Engineer: The target is phosphinothricin N-acetyltransferase from Actinomycetes: MPPRAPFRPRPLYKPLIAALDEAGVHSLVGVVALPNDASEALHRSLGFTHVGTMRELGHKFGKRIDCSYWQRMNPLPH

The starting nanobody, numbered sequentially, is: QVQLQESGGGLVQAGGSLRLSCAASGSISSFDTAGWYRQAPGKQRELVAAITAGGGTRYANSVKGRFTISRDNAANTVYLQMNSLKPEDTAVYYCNVIRYLSGGGAYNYWGQGTQVTVSS

This is the structural model for those sequences.
Amino acid sequence: MPPRAPFRPRPLYKPLIAALDEAGVHSLVGVVALPNDASEALHRSLGFTHVGTMRELGHKFGKRIDCSYWQRMNPLPH
Amino acid sequence: QVQLQESGGGLVQAGGSLRLSCAASGSISSFDTAGWYRQAPGKQRELVAAITAGGGTRYANSVKGRFTISRDNAANTVYLQMNSLKPEDTAVYYCNVIRYLSGGGAYNYWGQGTQVTVSS
């Protein structure tokens, strides 16, 4: 079931996640361009589970970019 | 898959300007929301500016009147024009995009970040 309301960014990442939960987003996947230890630590601290790393997924600027994938399921009835 | 790459950061004196770019690549032709967040050492990541697919914008109070977010859909790029920079604007700036999926999920993409340092 798609979200019904236009998404509006929140001042902090944690309130953003809460807004997506209230909007009925079932599964939230954070995608982090690597290297980015701060973003990975942030996702871990917010209850995301590391799913995997896709190697060399990006290009275009003469550089190959790995991406890590983090998943969080909406805990609210929806 | 969507990849985000920020550029345009650097060292600048207070009162100066910088323009950040976030180039998106991959299989997505549009985003529901794109924006810029920033994180200074020891602080939480906070929203700076956001733009929706319809062109609506939102700014943190601390940057209103100084920063302008814009979007070039043909180039899959989001820009942040930062004017009248202050030392308090010093942070790593992250590009962020959200894409809703028809199955009820969402992808929340984050770039690698670009350092902005404003010296007094």
């Amino acid at each position: 079931m798609p979200p019904r309301a236009p998404f509006r960014p929140r001042p902090l990442y944690k309130p953003l996640i809460a807004a997506l939960d209230e909007a009925g987003v079932h599964s939230l996947v954070g995608v982090v361009a690597l290297p980015n230890d701060a973003s990975e630590a942030l996702h871990r601290s917010l209850g995301f589970t590391h799913v995997g790393t896709m190697r060399e997924l990006g290009h275009k600027f003469g550089k190959r970019i790995d991406c890590s994938y983090w998943q969080r399921m909406n805990p609210l009835p929806h | 898959q969507v990849q985000l790459q920020e550029s345009g950061g650097g060292l600048v004196q207070a009162g100066g300007s910088l323009r950040l770019s976030c180039a998106a690549s991959g299989s997505i032709s549009s985003f529901d929301t794109a924006g810029w967040y920033r994180q200074a050492p020891g602080k939480q990541r906070e929203l700076v500016a956001a733009i929706t697919a319809g062109g609506g914008t939102r700014y943190a109070n601390s940057v209103k009147g100084r920063f302008t977010i814009s979007r070039d859909n043909a180039a899959n790029t989001v820009y942040l024009q930062m004017n009248s920079l202050k030392p308090e604007d010093t942070a790593v700036y992250y590009c962020n995009v959200i894409r809703y999926l028809s199955g009820g999920g969402a992808y929340n993409y984050w770039g690698q970040g670009t350092q902005v340092t404003v010296s007094s």

Analyst: All structures and binding effects here are computed, not measured.

Engineer: Is Arg58Asp/Tyr107Asp/Tyr109Asp, in the binder's CDR2 and CDR3, predicted to bind less well than the starting design?

Analyst: Yes, less well. Neither design has a reliable pose, so no contacts explain the cost of these added acids.

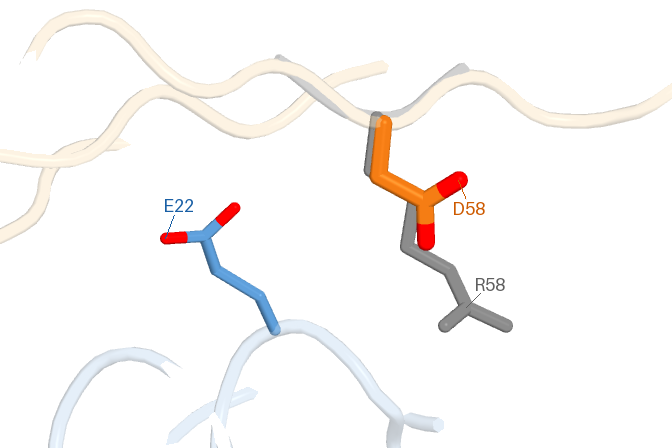
Arg58Asp near target Glu22, with the old binder laid onto the new pose; old side chains are gray, new ones orange and target residues blue. The close-ups each come from a single predicted structure, whose polar contacts are dashed; the text follows the consensus of the predictions, so the two can differ.

Engineer: How does Gly104Ile/Ala106Phe/Tyr107Ser, all in CDR3, affect the predicted favourability of binding?

Analyst: It goes down. The placement stays uncertain, leaving the cause unclear.

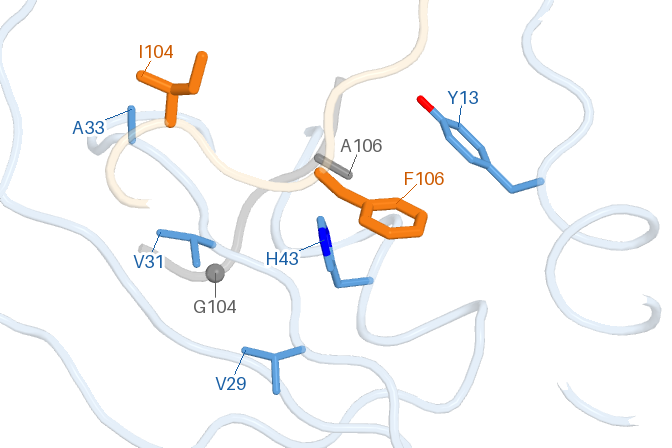
Ala106Phe and Gly104Ile with target Tyr13, Val29 and Val31, the old binder laid onto the new pose.

Engineer: Tell me whether Ala106Pro/Asn108Gln gains or loses predicted affinity.

Analyst: It loses affinity. Proline removes a backbone hydrogen-bond donor, but without a trustworthy pose I cannot say that matters.

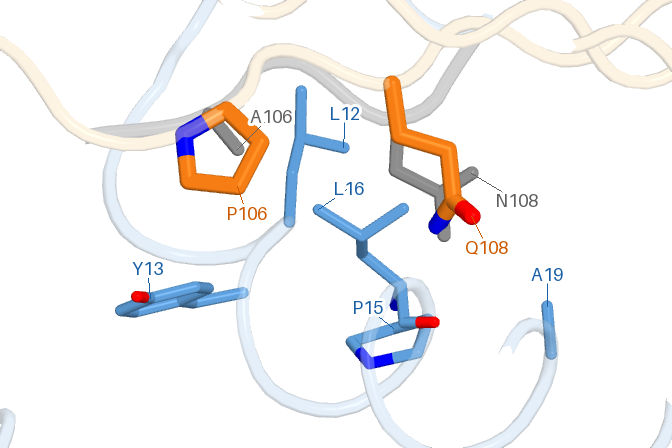
Asn108Gln and Ala106Pro with target Tyr13 and Leu16, the old binder laid onto the new pose.

Engineer: Should I prioritize Gly104Ser/Asn108Phe when choosing which binders to make?

Analyst: Yes, predicted binding rises greatly, and this becomes the running best. A clear pose emerges. Ser104 forms backbone hydrogen bonds with target His26 and Ser27, and Phe108 with Val29 and Val31. The phenyl ring nestles against target Tyr13, Leu16, Leu20 and Leu28. CDR3 seems to pair with a target strand while covering a hydrophobic patch, though neither replacement is isolated.

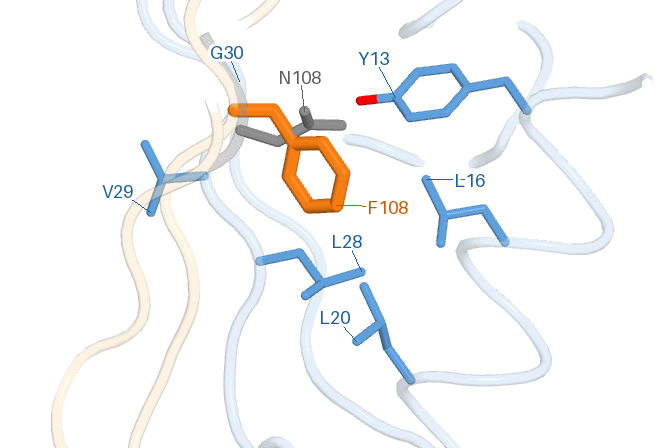
Asn108Phe with target Tyr13, Leu16, Leu20 and Leu28.

Engineer: Ile98 grazes target Leu16, Ser104 pairs with His26 and Ser27, and Gly105 brushes Val25 and Ser27. Is Ile98Val/Ser104Gly/Gly105Asn predicted to bind less well than the running best?

Analyst: Yes, much less well. Val98 meets target Leu20 and Asn105 hydrogen-bonds to Ser27, but Gly104 pairs only with His26. The pose shifts, and framework Arg45 loses target Ser39. Flexible glycine may loosen the strand pairing.

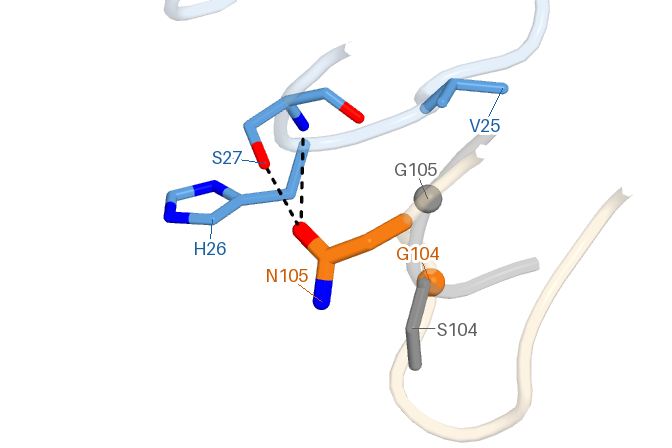
Ser104Gly and Gly105Asn with target Val25, His26 and Ser27.

Engineer: In CDR2, Thr52 has no stable contact and Arg58 rests on target Pro9; Tyr107 lies against Val29. How does Thr52Leu/Arg58Ala/Tyr107Ser affect predicted binding?

Analyst: It weakens sharply, and the pose becomes unreliable. Shortening two contacting side chains probably sacrifices packing.

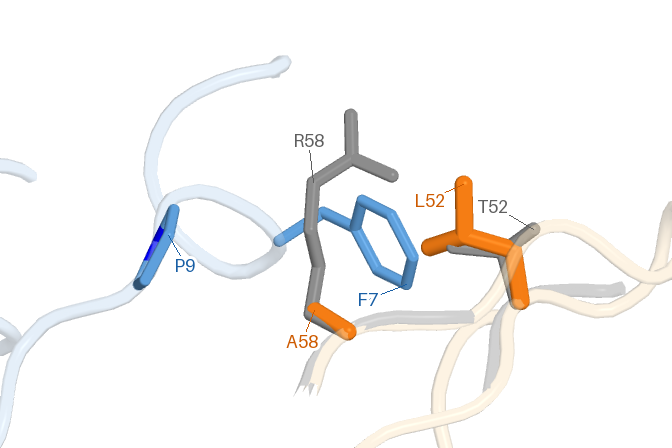
Arg58Ala and Thr52Leu with target Phe7 and Pro9, the variant laid onto the earlier pose.

Engineer: Tyr100 touches target Pro3 and Leu20, and Phe108 fills the hydrophobic patch. Does Tyr100Ile/Phe108Tyr gain or lose predicted affinity?

Analyst: It loses a great deal, with no dependable pose. Burying a hydroxyl among leucines may be costly, as may losing the ring at 100.

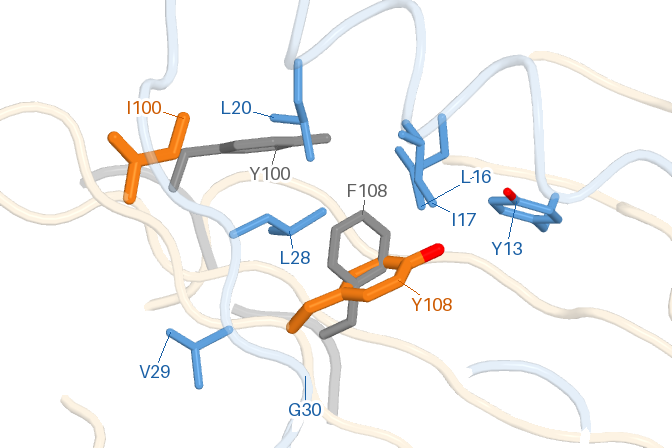
Phe108Tyr and Tyr100Ile with target Tyr13, Leu16, Leu20 and Leu28.

Engineer: Ala50 in CDR2 has no lasting contact, Gly105 skims target Val25 and Ser27, and Tyr107 covers Val29. Should I prioritize Ala50Tyr/Gly105Asn/Tyr107Ser?

Analyst: No, predicted binding falls steeply and the pose is uncertain. Serine may be too small to cover Val29, or the bulk at 50 may not fit.

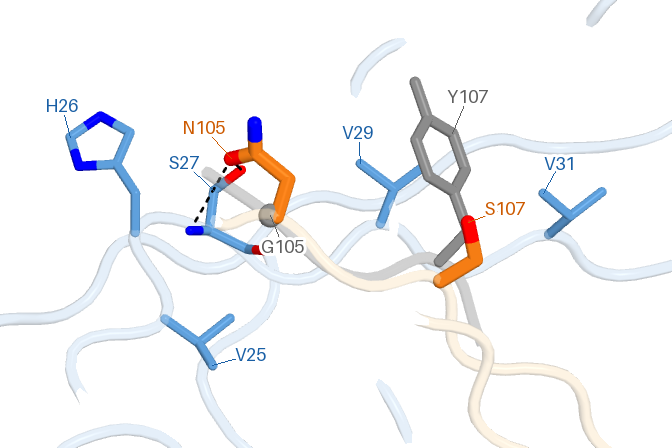
Gly105Asn and Tyr107Ser with target Ser27, Val29 and Val31.

Engineer: Ser104 and Gly105 lie as before, and Ala106 pairs its backbone with target Ser27 and Val29. Is Ser104Thr/Gly105Asn/Ala106Val predicted to bind less well than the running best?

Analyst: No, it binds better and becomes the running best. The backbone bonds persist, Thr104 leans on target His26, Asn105 hydrogen-bonds to Ser27, and Val106 reaches Leu20, Val25 and Leu28, although Tyr100 leaves Leu20. Beta-branched residues favour strands, which may help alongside the added packing. Asn105 evidently can be accommodated, despite appearing in two weaker variants.

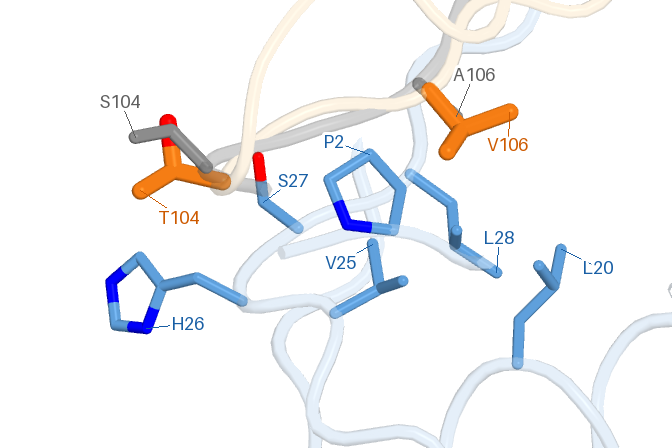
Ala106Val and Ser104Thr with target Leu20, Val25, His26 and Leu28.

Engineer: Ala34 in CDR1 has no regular contact, Ile98 grazes target Leu16, and Val106 touches Leu20, Val25 and Leu28. How does Ala34Val/Ile98Val/Val106Leu affect the predicted favourability of binding?

Analyst: It goes up, making this the running best. Leu106 trades target Val25 for Phe7, which Val98 and binder Thr33 also meet. Arg45 gains backbone bonding and packing with target Tyr13, while Val34 stays off the interface. Enclosing Phe7 in nonpolar groups plausibly helps, though the credit cannot be divided.

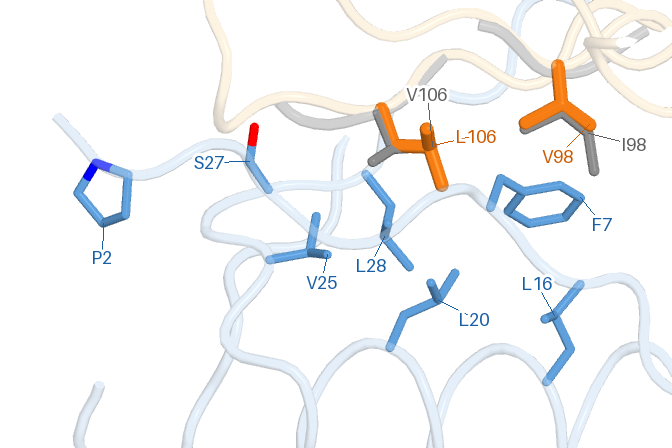
Val106Leu and Ile98Val with target Phe7, Leu20, Val25 and Leu28.

Engineer: Arg58 touches target Pro9 and hydrogen-bonds to its backbone, Tyr100 rests against Arg4, and Tyr107 covers Val29 and Val31. Does Arg58Val/Tyr100Phe/Tyr107Ser gain or lose predicted affinity?

Analyst: It loses heavily and has no clear placement. Tyr107Ser recurs in losing variants, suggesting its ring matters, but it never appears alone.

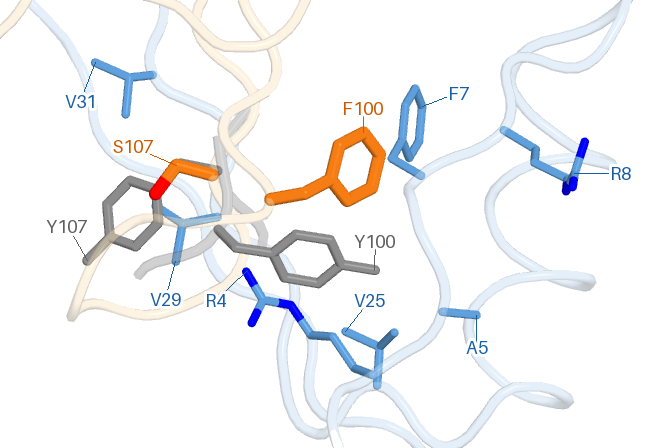
Tyr100Phe and Tyr107Ser with target Arg4, Val29 and Val31, the variant laid onto the earlier pose.

Engineer: Arg58 and Tyr100 hold those same contacts, and Tyr109 lies on target Val31. Should I prioritize Arg58Leu/Tyr100Trp/Tyr109Leu?

Analyst: No, expected binding drops greatly, and the pose is unresolved. Tryptophan may crowd the target's N-terminal loop, or leucine may cover Val31 poorly.

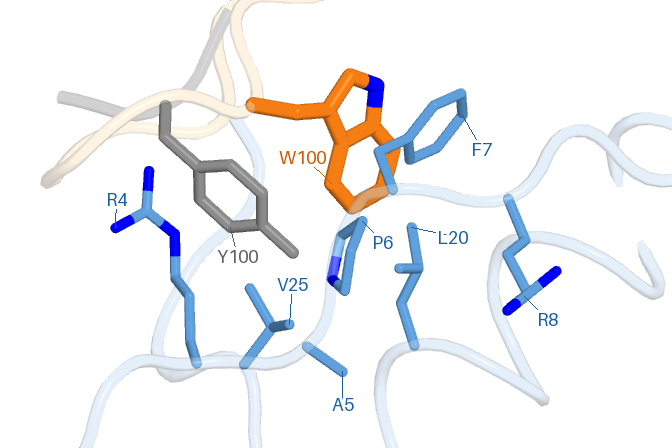
Tyr100Trp with target Arg4, Phe7 and Leu20, the variant laid onto the earlier pose.

Engineer: Thr33 touches target Phe7, Tyr107 covers Val29 and Val31, and Phe108 sits among Phe7, Tyr13, Leu16 and Leu20. Is Thr33Tyr/Tyr107Phe/Phe108His predicted to bind less well than the running best?

Analyst: Yes, far less well. Tyr33 adds target Pro9, but Phe107 loses Val31. His108 keeps its backbone bonds and touches Tyr13 and Leu28, yet loses Phe7, Leu16 and Leu20. A smaller, more polar ring probably suits this greasy patch badly.

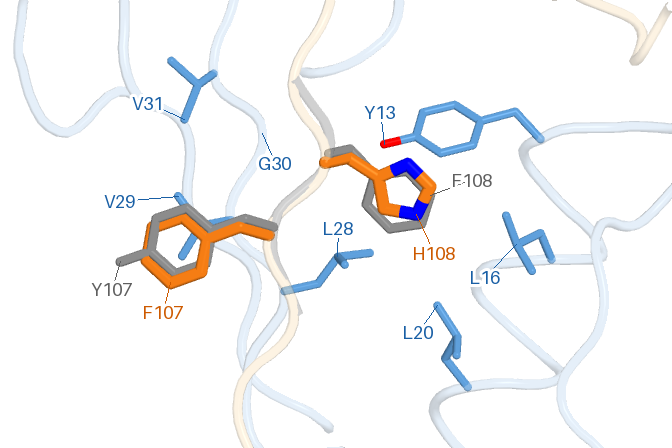
Phe108His and Tyr107Phe with target Tyr13, Leu28, Val29 and Val31.

Engineer: Ala50 brushes target Pro9, while Leu106 contacts Phe7, Leu20 and Leu28 beside Phe108. How does Ala50Ser/Leu106Arg/Phe108Gly affect predicted binding?

Analyst: It falls sharply, leaving no credible pose. Arginine would likely bury a charge where glycine leaves a hollow.

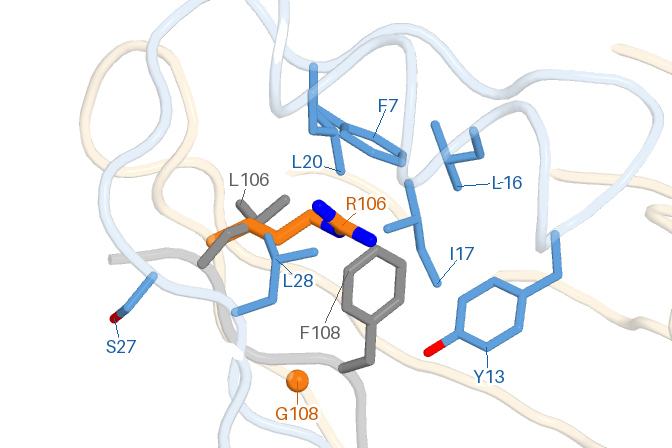
Leu106Arg and Phe108Gly with target Phe7, Tyr13, Leu20 and Leu28, the variant laid onto the earlier pose.

Engineer: Thr52 and Arg58 both lie against target Pro9, and Leu106 sits in the hydrophobic patch. Does Thr52Lys/Arg58Glu/Leu106Ile gain or lose predicted affinity?

Analyst: Neither; it is about unchanged, and the running best stays. Lys52 and Glu58 only skim Pro9. Ile106 keeps its backbone bonds and touches target Leu20 and Val25. The CDR2 contacts thus look dispensable, which points toward the accompanying replacements in earlier losses involving 58.

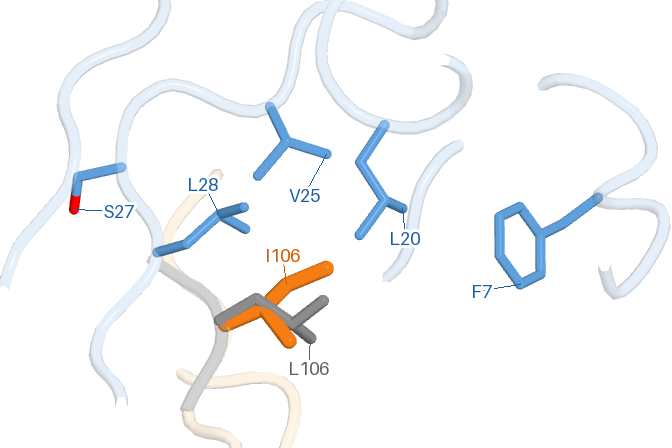
Leu106Ile with target Phe7, Leu20, Val25 and Leu28.

Engineer: Tyr100 meets target Arg4, Phe108 occupies the patch, and Tyr109 covers Val31. Should I prioritize Tyr100Leu/Phe108Ile/Tyr109Asp?

Analyst: No, predicted binding falls a long way, and the pose is doubtful. Isoleucine may not match the ring's reach, and aspartate is a poor partner for valine.

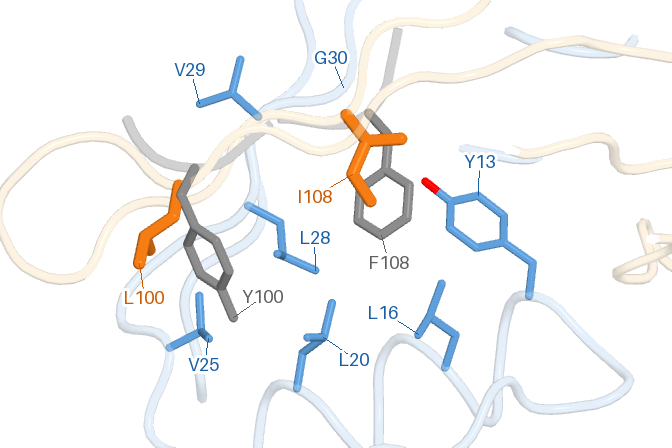
Phe108Ile and Tyr100Leu with target Tyr13, Leu16, Leu20 and Leu28.

Engineer: Asn105 hydrogen-bonds to target Ser27, and Leu106 contacts Phe7, Leu20 and Leu28. Is Asn105Leu/Leu106Met predicted to bind less well than the running best?

Analyst: Yes, much less well. Leu105 touches Ser27 without the hydrogen bond, and Met106 swaps Leu28 for Val25 while keeping its backbone pairing. The lost polar contact and methionine's flexibility may both contribute, though these modest changes do not fully explain the drop.

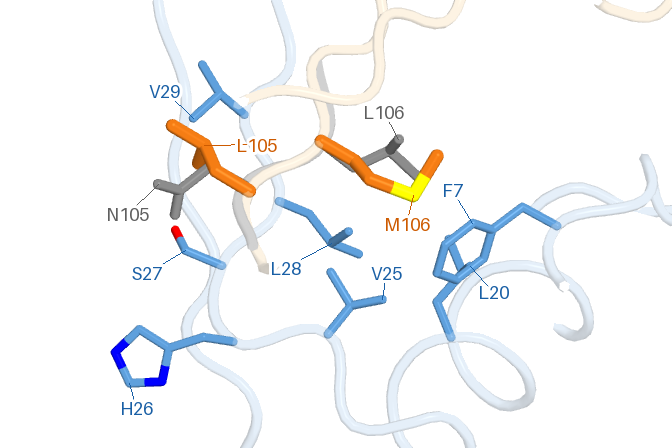
Leu106Met and Asn105Leu with target Phe7, Leu20, Val25, Ser27 and Leu28.

Engineer: Gly103 grazes target Arg4, Asn105 bonds to Ser27, and Phe108 fills the patch. How does Gly103Asp/Asn105Tyr/Phe108Gln affect the predicted favourability of binding?

Analyst: It goes down greatly, and no firm pose remains. A polar amide in place of the buried ring is a plausible cause, though not an isolated one.

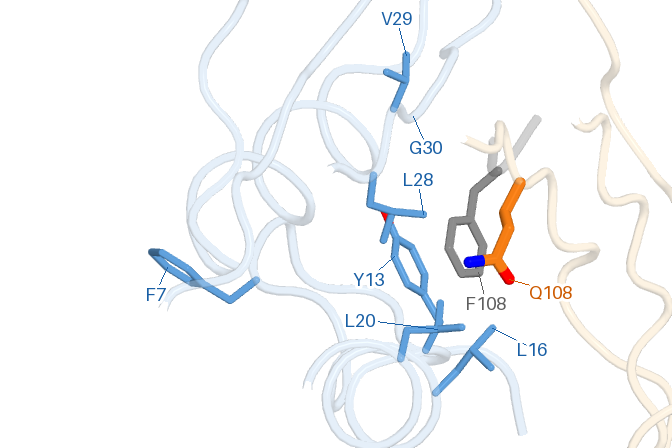
Phe108Gln with target Phe7, Tyr13, Leu16 and Leu20.

Engineer: Which design is best overall?

Analyst: The one carrying Ala34Val/Ile98Val/Gly104Thr/Gly105Asn/Ala106Leu/Asn108Phe, predicted to bind far better than the start: QVQLQESGGGLVQAGGSLRLSCAASGSISSFDTVGWYRQAPGKQRELVAAITAGGGTRYANSVKGRFTISRDNAANTVYLQMNSLKPEDTAVYYCNVVRYLSGTNLYFYWGQGTQVTVSS

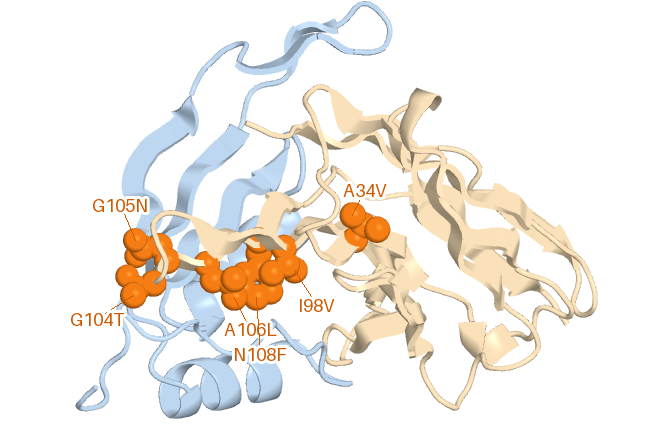
The final complex, with the target pale blue, the binder pale orange and side chains differing from the start as orange spheres.

Engineer: What does this target want from a binder?

Analyst: The predictions favor an extended CDR3 and adjoining framework, with binder positions 104, 106, 108 and 110 pairing backbone to backbone with the target from His26 to Ala33. They favor phenylalanine at 108 and a branched aliphatic residue such as leucine or isoleucine at 106, facing the patch of target Phe7, Tyr13, Leu16, Leu20 and Leu28. Threonine suits 104, asparagine at 105 offers Ser27 a hydrogen bond, and tyrosines at 107 and 109 cover Val29 and Val31.

Around that core, binder Val98 and Tyr100 meet the target's N-terminal loop, and framework Arg45, Leu47 and Trp110 hold Tyr13, Pro11 and His43 respectively. Positions 52 and 58 look more tolerant.

The predictions disfavor charge at 106, polar or smaller residues at 108, and replacing the tyrosines at 100, 107 and 109. Every variant combines replacements, so each single-position preference remains an inference.